The target was a bacterial transcriptional regulator of the Crp/Fnr family.

Target sequence: MSFKKGQIIFKEGGHPLGIYCVNEGKVKVSHSGQDGKDQIIHLAKNGDVLGYRALLSSEKYNATAVAIDDTKVCFVPKDAFFQVLKTSHGLSLEIIKLLATELRRAVDTITDLAQKPVRERTAEALLFLKETYGFEEDGATIDVVLSREDIANLVGTATETAIRLLSEFKNDKIVEFVGKKIKIIDMAKLVKTANILY

Starting nanobody, numbered sequentially along its chain: QVQLVESGGGLVQAGGSLRLSCAASGSTFDFFLMGWYRQAPGKQRELVAAILDGGVTIYGDFVKGRFTISRGNAKNTVYLQMNSLSVEDTAVYYCAALEIADWLVKRLYWGQGTQVTVSS

A model of the two together, with the target as the first chain:
Amino acid sequence: MSFKKGQIIFKEGGHPLGIYCVNEGKVKVSHSGQDGKDQIIHLAKNGDVLGYRALLSSEKYNATAVAIDDTKVCFVPKDAFFQVLKTSHGLSLEIIKLLATELRRAVDTITDLAQKPVRERTAEALLFLKETYGFEEDGATIDVVLSREDIANLVGTATETAIRLLSEFKNDKIVEFVGKKIKIIDMAKLVKTANILY
Amino acid sequence: QVQLVESGGGLVQAGGSLRLSCAASGSTFDFFLMGWYRQAPGKQRELVAAILDGGVTIYGDFVKGRFTISRGNAKNTVYLQMNSLSVEDTAVYYCAALEIADWLVKRLYWGQGTQVTVSS
């Protein structure tokens, strides 16, 4: 299956019919709050599996997956998925490990949102984007296109706040803008700003 | 399981030098960052030096060119060369490593520390 940039792969409120494996591409997974503000809860890359949480819990999707780039996925129907799950102890263990990792991610996100200032979380988000998707050939431009609204939804802040903070990072010579892409020009300053060294 | 093993601490006269080393063991990949922090009695833990996987280095302000962090030939090994030591450098020095493995997954690992004591 192929999805163009901006196309929905699965939508919040939909019934899970199977799981999606990302063969090539980039996907954002977001959950809408009560006021309609989105929170990005996962960024997927090649090799990642999506849509399994709702399928495993027999619930409707509570998040929307959208292609950030042209994306190719493999679809595994739920009956086939559960049949393999029942007959493969190894796959069941891998799913358990995946869920444990997801739980750790959720705990770290909750802690960051409760304790870290938005400026630090914004710098940290750029580091996470770089670690998830890497750099372009220039070795400095993060290899993903996200709108400023997407970055705000990643950080958990207002769009206007994310725009202001990114402009401050540019003025502080931490980053440059290459269109909608972000180039890291002072990694040491970015790391200090993210306050991940404790 | 990741373990950080420090070595090279000890007693040294003021003006002397020490080299600390830290090796990470386990079945993990390269760390985003490795480095050293120190904590003197009654003081807060403070960054001494860190080196990123791309080779960029960060130093605490108090270092003032006296210390140099470098990577070793062995994978996930770092060194801290400490020169012109003074009594104020007396502290427990902790190796630290930061893993950023996936979106929003970060893990910070600490060694057990090695004592550095500078006598006048």

All structures and effects on binding described here were predicted by a computer model rather than measured.

The first round paired Asp53→Arg in the binder's CDR2 with Ile100→Val in CDR3, and the variant was about level in silico with the starting design, which remained the baseline. Asp53 had sat near another negative charge, target Glu131. Arginine formed a salt bridge with that glutamate, although it also approached the positive target Lys130. Ile100 had rested against target Phe128 and Glu131, whereas the shorter valine only grazed Glu131. A gain and a loss may have cancelled, or both edits may have mattered little.

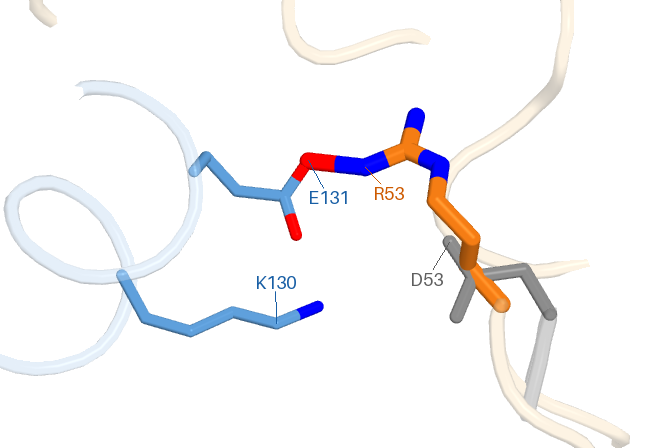
Asp53→Arg beside target Lys130 and Glu131, with the old side chain in gray, the new one in orange and target residues in blue. These views use one predicted model apiece and draw its polar contacts as dashes; the discussion ignores those that don't recur across predictions.

Round two combined Asp102→Asn and Trp103→Leu in CDR3, and it underperformed the baseline in silico. Asp102 had made only glancing contact with target Arg105 and Thr132, but Trp103 had spread across target His42, Leu43, Arg105, Phe128 and Leu154. The variant could not be placed reliably on the target, so its contacts offered no explanation. Losing the broad tryptophan ring was a plausible cause, though it was not tested separately.

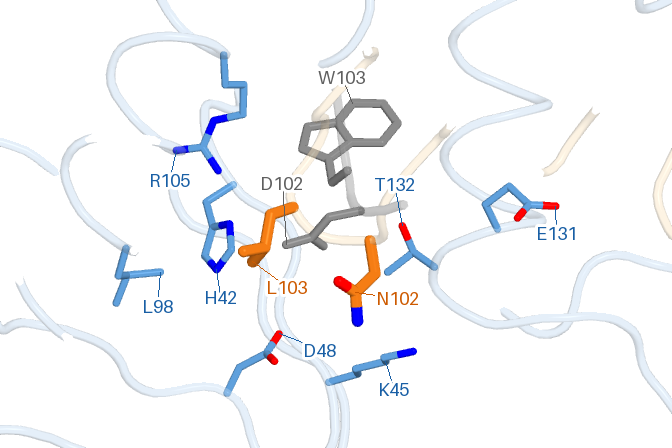
Trp103→Leu and Asp102→Asn, with target residues including His42, Asp48, Arg105 and Thr132.

In round three, Asp53→Arg returned alongside Val105→Gln in CDR3. The pair outperformed the baseline in silico, and both edits were carried forward. Arg53 again replaced a repulsion with a salt bridge to target Glu131. Val105 had leaned on target Arg105, while the longer, polar glutamine lightly brushed target Thr101, Arg104, Arg105 and Asp108, a charged stretch of helix that it may have suited better. Binder Leu52 lost its contact with target Met187. Neither edit was tried alone, so the credit belonged to the pair.

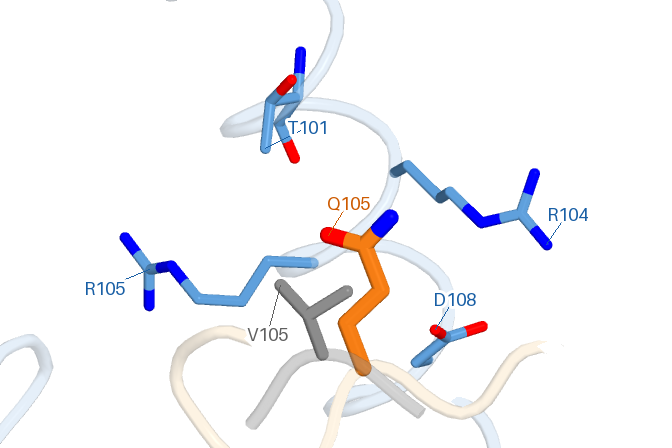
Val105→Gln beside target Thr101, Arg104, Arg105 and Asp108.

The CDR3 edits of round four, Trp103→Met and Lys106→Asn, were expected to hurt binding severely. In the baseline, Trp103 lay against target Phe128 and Leu154, and Lys106 formed salt bridges with target Asp112 and Glu124. No dependable bound arrangement emerged for the variant. Methionine has no ring and asparagine no charge, so the pair probably removed two kinds of anchor at once.

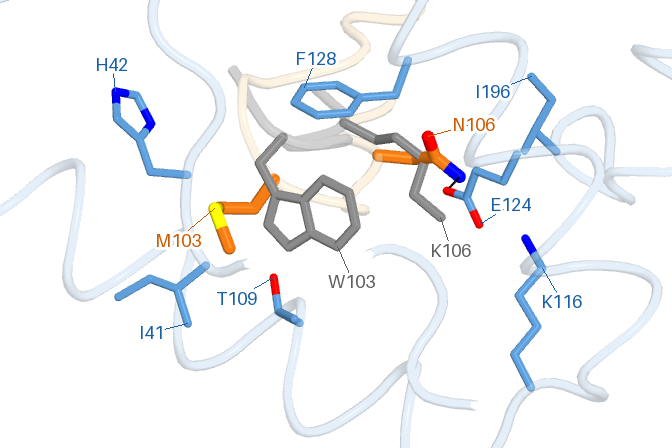
Trp103→Met and Lys106→Asn, with target residues including Lys116, Glu124 and Phe128.

Round five tried Trp103→Tyr alone, which roughly matched the baseline in silico and was not kept. Tyrosine preserved the contacts with target Phe128 and Leu154, added one with Ala125 and hydrogen-bonded to the Leu154 backbone. Another aromatic ring could apparently do the job here, although the extra hydrogen bond brought no clear advantage.

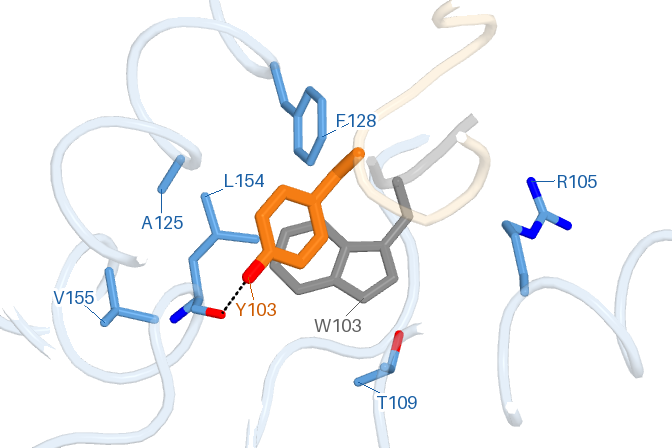
Trp103→Tyr among target residues including Ala125, Phe128 and Leu154.

With Ile58→Tyr in CDR2, the design of round six underperformed in silico. Isoleucine had nestled against target Ala188, Val191, Lys192 and Leu197. Tyrosine kept all but Lys192 and hydrogen-bonded to the Ala188 backbone, while binder Phe32 lost touch with target Val191. The larger ring may have disturbed the fit on this mostly nonpolar patch by more than a hydrogen bond could repay.

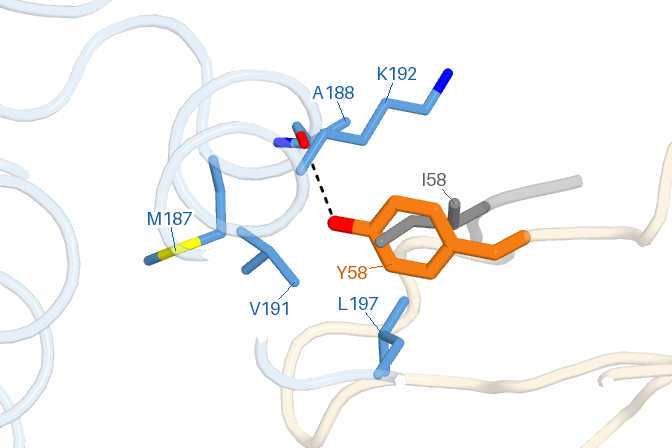
Ile58→Tyr beside target Met187, Ala188, Val191, Lys192 and Leu197.

Round seven joined Phe32→Gly in CDR1 to Arg107→Thr in CDR3, a combination expected to hurt binding. Phe32 had covered target Leu127, Glu131, Val191 and Ile196, and glycine held no lasting contact. Threonine removed the like-charge pairing of binder Arg107 with target Arg104 but also gave up most of their contact. Binder Leu52 and Val56 now reached target Met187, which apparently did not make up for the lost packing.

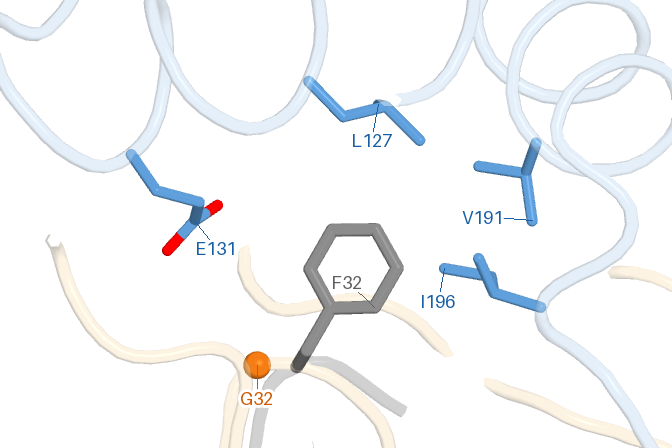
Phe32→Gly beside target Leu127, Glu131, Val191 and Ile196.

Round eight made a single CDR3 edit, Leu104→Pro, and the variant outperformed in silico and became the baseline. Leucine had touched target Phe128. Proline instead settled against the target helix bearing Arg105, Asp108 and Thr109, and binder Lys106 gained a backbone hydrogen bond to target Arg104. Because its ring restricts the backbone, proline may have held the loop in a shape that fitted this helix.

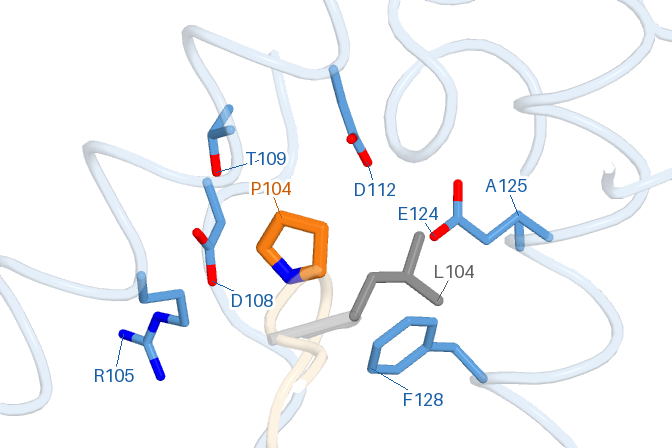
Leu104→Pro with target residues including Arg105, Asp108, Thr109 and Phe128.

Trp103→Val and Pro104→Tyr came together in round nine and underperformed in silico. Valine touched target Leu43 and Leu154 but not Phe128, which tryptophan had reached. Tyr104 took up Phe128 and hydrogen-bonded to the backbone of target Leu154 and Val155, keeping only Thr109 of proline's partners. Binder Lys106 lost its backbone hydrogen bond and its packing against target Glu124. Shifting the aromatic ring along by one position seemed to rearrange the loop at a net cost.

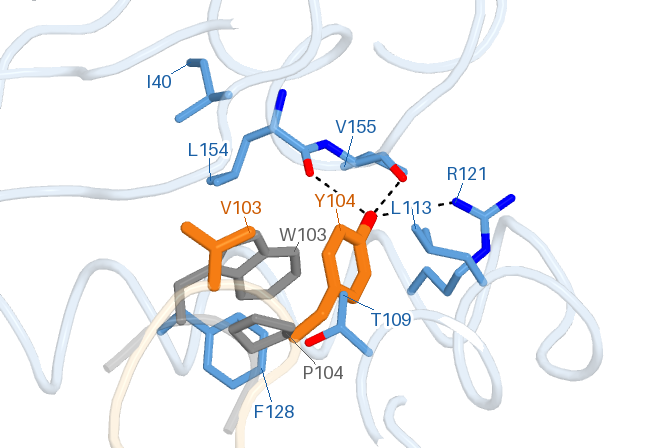
Pro104→Tyr and Trp103→Val, with target residues including Thr109, Phe128, Leu154 and Val155.

In round ten, Pro104→Thr with Gln105→Asn was expected to hurt binding. Threonine gave up proline's helix contacts for target Phe128, the residue leucine had touched. Asparagine lay against target Arg105, whereas glutamine in this baseline had rested on target Arg104, and binder Lys106 no longer packed against target Glu124. The loop may have fitted the helix less well, but this round could not separate the two edits.

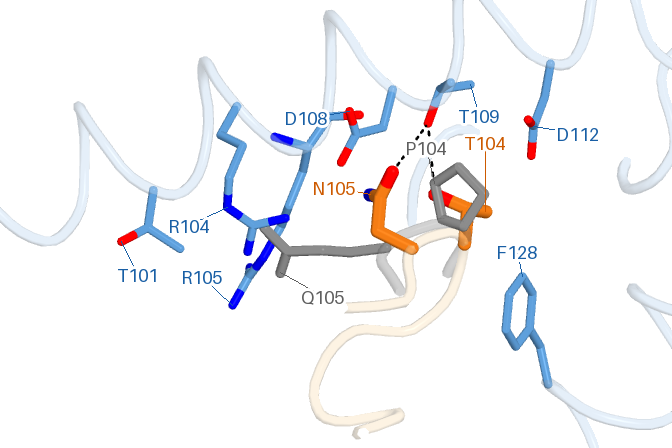
Pro104→Thr and Gln105→Asn, with target residues including Arg104, Arg105, Asp108 and Phe128.

Round eleven introduced Phe32→Glu in CDR1 and Leu98→Gln in CDR3, and it underperformed by a wide margin in silico. Both original side chains had pressed on target Ile196, with Phe32 also meeting Val191 and Glu131. Glutamate formed a salt bridge with target Lys130 but sat near the like-charged Glu131, and glutamine hydrogen-bonded to the Ile196 backbone. Binder Ile100 and Lys106 also lost contact with target Phe128. The new polar bonds appeared to be poor substitutes for hydrophobic cover.

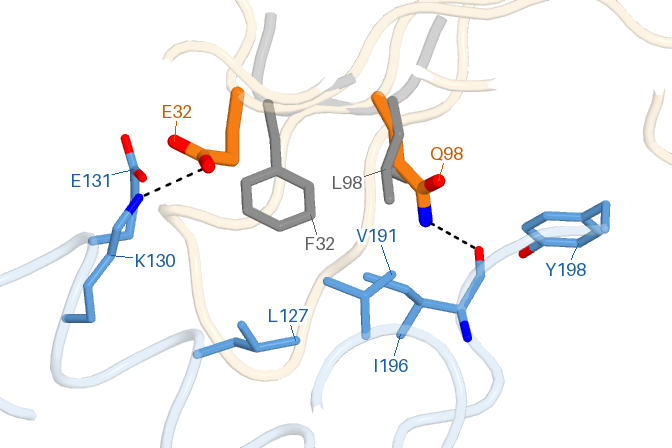
Phe32→Glu and Leu98→Gln, with target residues including Lys130, Glu131, Val191 and Ile196.

Tested by itself in round twelve, Pro104→Thr underperformed in silico. Threonine kept target Arg105 and gained Phe128 but let go of Asp108 and Thr109, and the backbone hydrogen bond from binder Lys106 to target Arg104 disappeared. Extra contacts made by binder Trp103 did not compensate. Replacing proline was thus enough to cause a predicted loss, consistent with a role in shaping the loop.

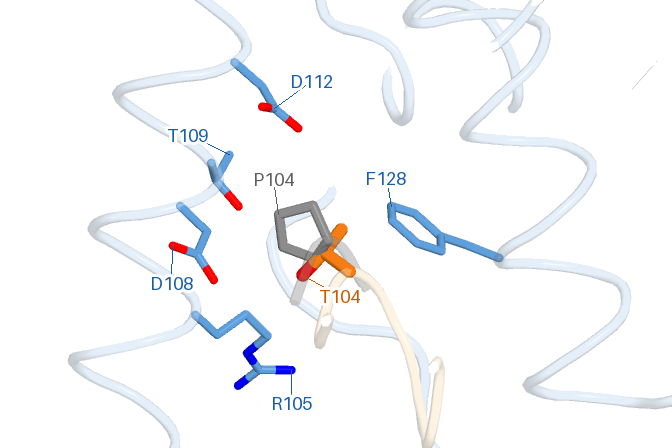
Pro104→Thr beside target Arg105, Asp108, Thr109, Asp112 and Phe128.

Round thirteen combined Leu33→Ala in CDR1 with Asp102→Lys in CDR3. Together they were expected to help binding, and both entered the baseline. Asp102 had formed a salt bridge with target Arg105 while lying near the negative target Asp48. Lysine paired with Asp48 instead and rested on target His42, and binder Trp103 gained a backbone hydrogen bond to target Arg105. Alanine kept only a trace of leucine's contact with target Leu197. The charge reversal offered the readier explanation, but no variant isolated it.

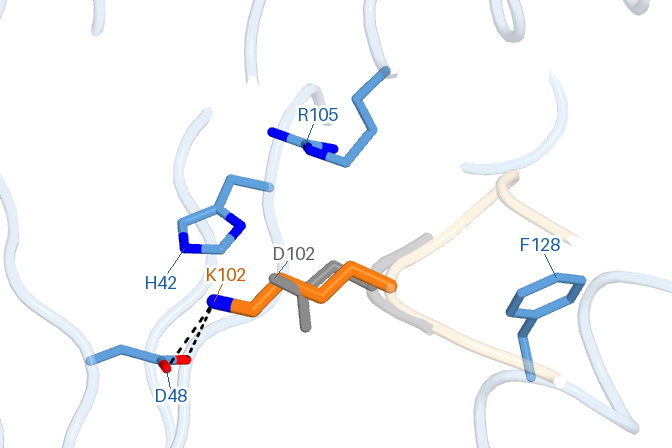
Asp102→Lys beside target His42, Asp48, Arg105 and Phe128.

The edits of round fourteen, Ile58→Asp and Gln105→Asp, were expected to hurt binding greatly. Both made salt bridges, Asp58 with target Lys192 and Asp105 with target Arg104 and Arg105. However, position 58 stopped packing against target Ala188 and Val191, position 105 lost target Asp108, and binder Trp103 lost its backbone hydrogen bond. Charged groups must shed water to pair up, and these bridges probably returned too little to offset that cost and the lost contacts.

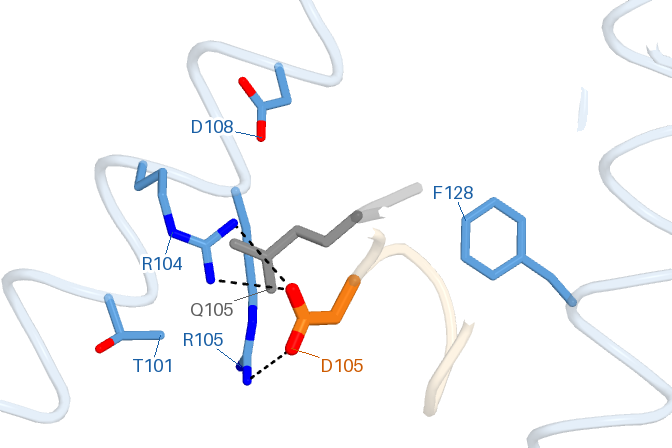
Gln105→Asp with target residues including Arg104, Arg105 and Asp108.

Round fifteen paired Ile100→Thr with Trp103→Tyr and underperformed heavily in silico. Threonine held none of isoleucine's contacts with target Phe128 and Glu131. Tyrosine touched only target Arg105, leaving the site tryptophan had filled among target Glu124, Ala125, Phe128 and Leu154, and binder Lys102 lost its salt bridge. Since tyrosine had been tolerated in round five, suspicion fell on the polar threonine or on the combination, though the surrounding loop had changed since then.

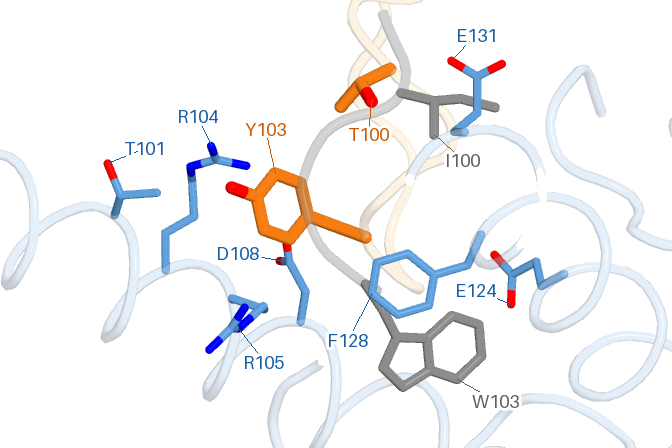
Trp103→Tyr and Ile100→Thr, with target residues including Arg105, Glu124, Phe128 and Glu131.

Round sixteen applied Pro104→Thr and Gln105→Asn to the updated baseline, and the pair again underperformed in silico. Threonine traded proline's contacts with target Asp108 and Thr109 for Arg105 and Phe128. Asparagine hydrogen-bonded to target Arg104, where glutamine had lain along target Arg105 and Asp108. Binder Lys106 gained a backbone hydrogen bond while Trp103 lost one. As before, a poorer fit to the helix was a likely reason.

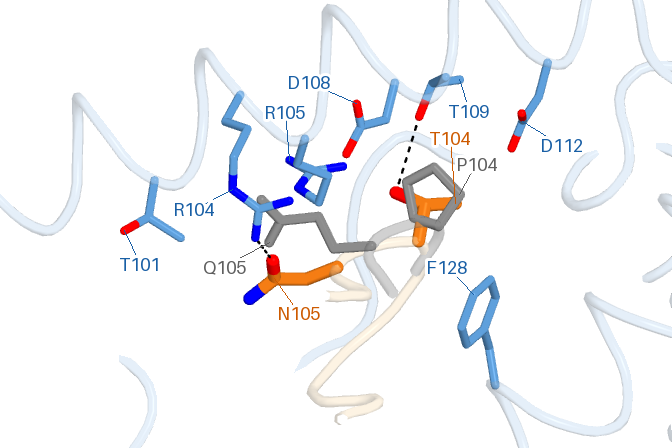
Pro104→Thr and Gln105→Asn, with target residues including Arg104, Arg105, Thr109 and Phe128.

In round seventeen, Pro104→Leu and Gln105→Trp were together expected to hurt binding. Leucine contacted target Phe128 and Leu154 in place of Asp108 and Thr109, and the new tryptophan lay on target Arg104 and Arg105 without reaching Asp108. Binder Trp103 lost both target Phe128 and its backbone hydrogen bond, suggesting that leucine competed with it for the same hydrophobic surface.

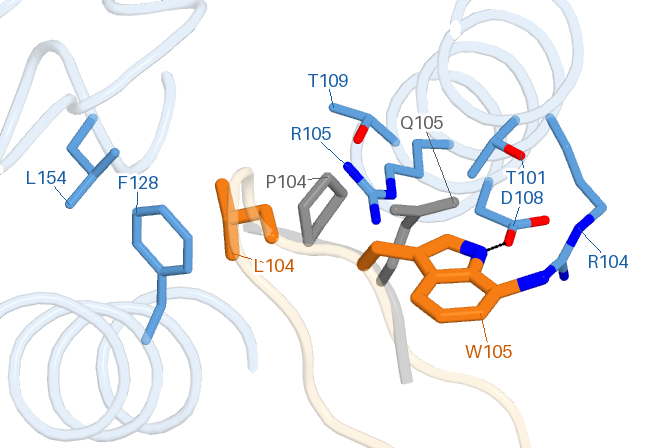
Gln105→Trp and Pro104→Leu, with target residues including Arg104, Arg105, Phe128 and Leu154.

The best design was the baseline set in round thirteen, which far outperformed the starting nanobody in silico and had a confidently predicted interface. It carried Leu33→Ala, Asp53→Arg, Asp102→Lys, Leu104→Pro and Val105→Gln.

Final sequence: QVQLVESGGGLVQAGGSLRLSCAASGSTFDFFAMGWYRQAPGKQRELVAAILRGGVTIYGDFVKGRFTISRGNAKNTVYLQMNSLSVEDTAVYYCAALEIAKWPQKRLYWGQGTQVTVSS

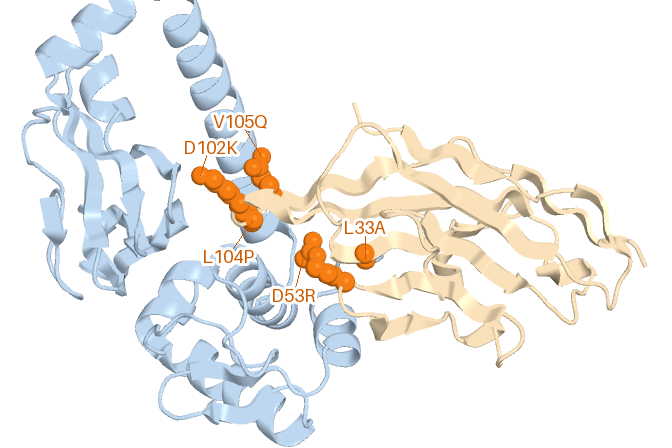
The whole final complex, with the target in pale blue, the binder in pale orange and the side chains that differ from the start as orange spheres.

The predictions favored a binder that covered two hydrophobic areas of this target. Around target Phe128 and Leu154, that meant isoleucine at binder position 100 and an aromatic ring at 103, most dependably tryptophan. Across target Ala188, Val191 and Ile196, it meant the nonpolar binder residues Phe32, Ile58 and Leu98, with framework Tyr37 hydrogen-bonding to the backbone of target Leu197. Along the target helix at Asp108 and Thr109, the preferred binder had proline at 104 followed by glutamine. It also matched the target's acidic residues with positive side chains: binder Arg53 for Glu131, Lys102 for Asp48, and Lys106 for Asp112 and Glu124. Many of these preferences rested on paired edits, and only those for Ile58 and Pro104 were shown by single ones.

The predictions disfavored replacing that proline, putting tyrosine at 58 or losing the ring at 103. Above all, they argued against trading the binder's hydrophobic anchors for polar or charged side chains, even when the trade created a new salt bridge or hydrogen bond.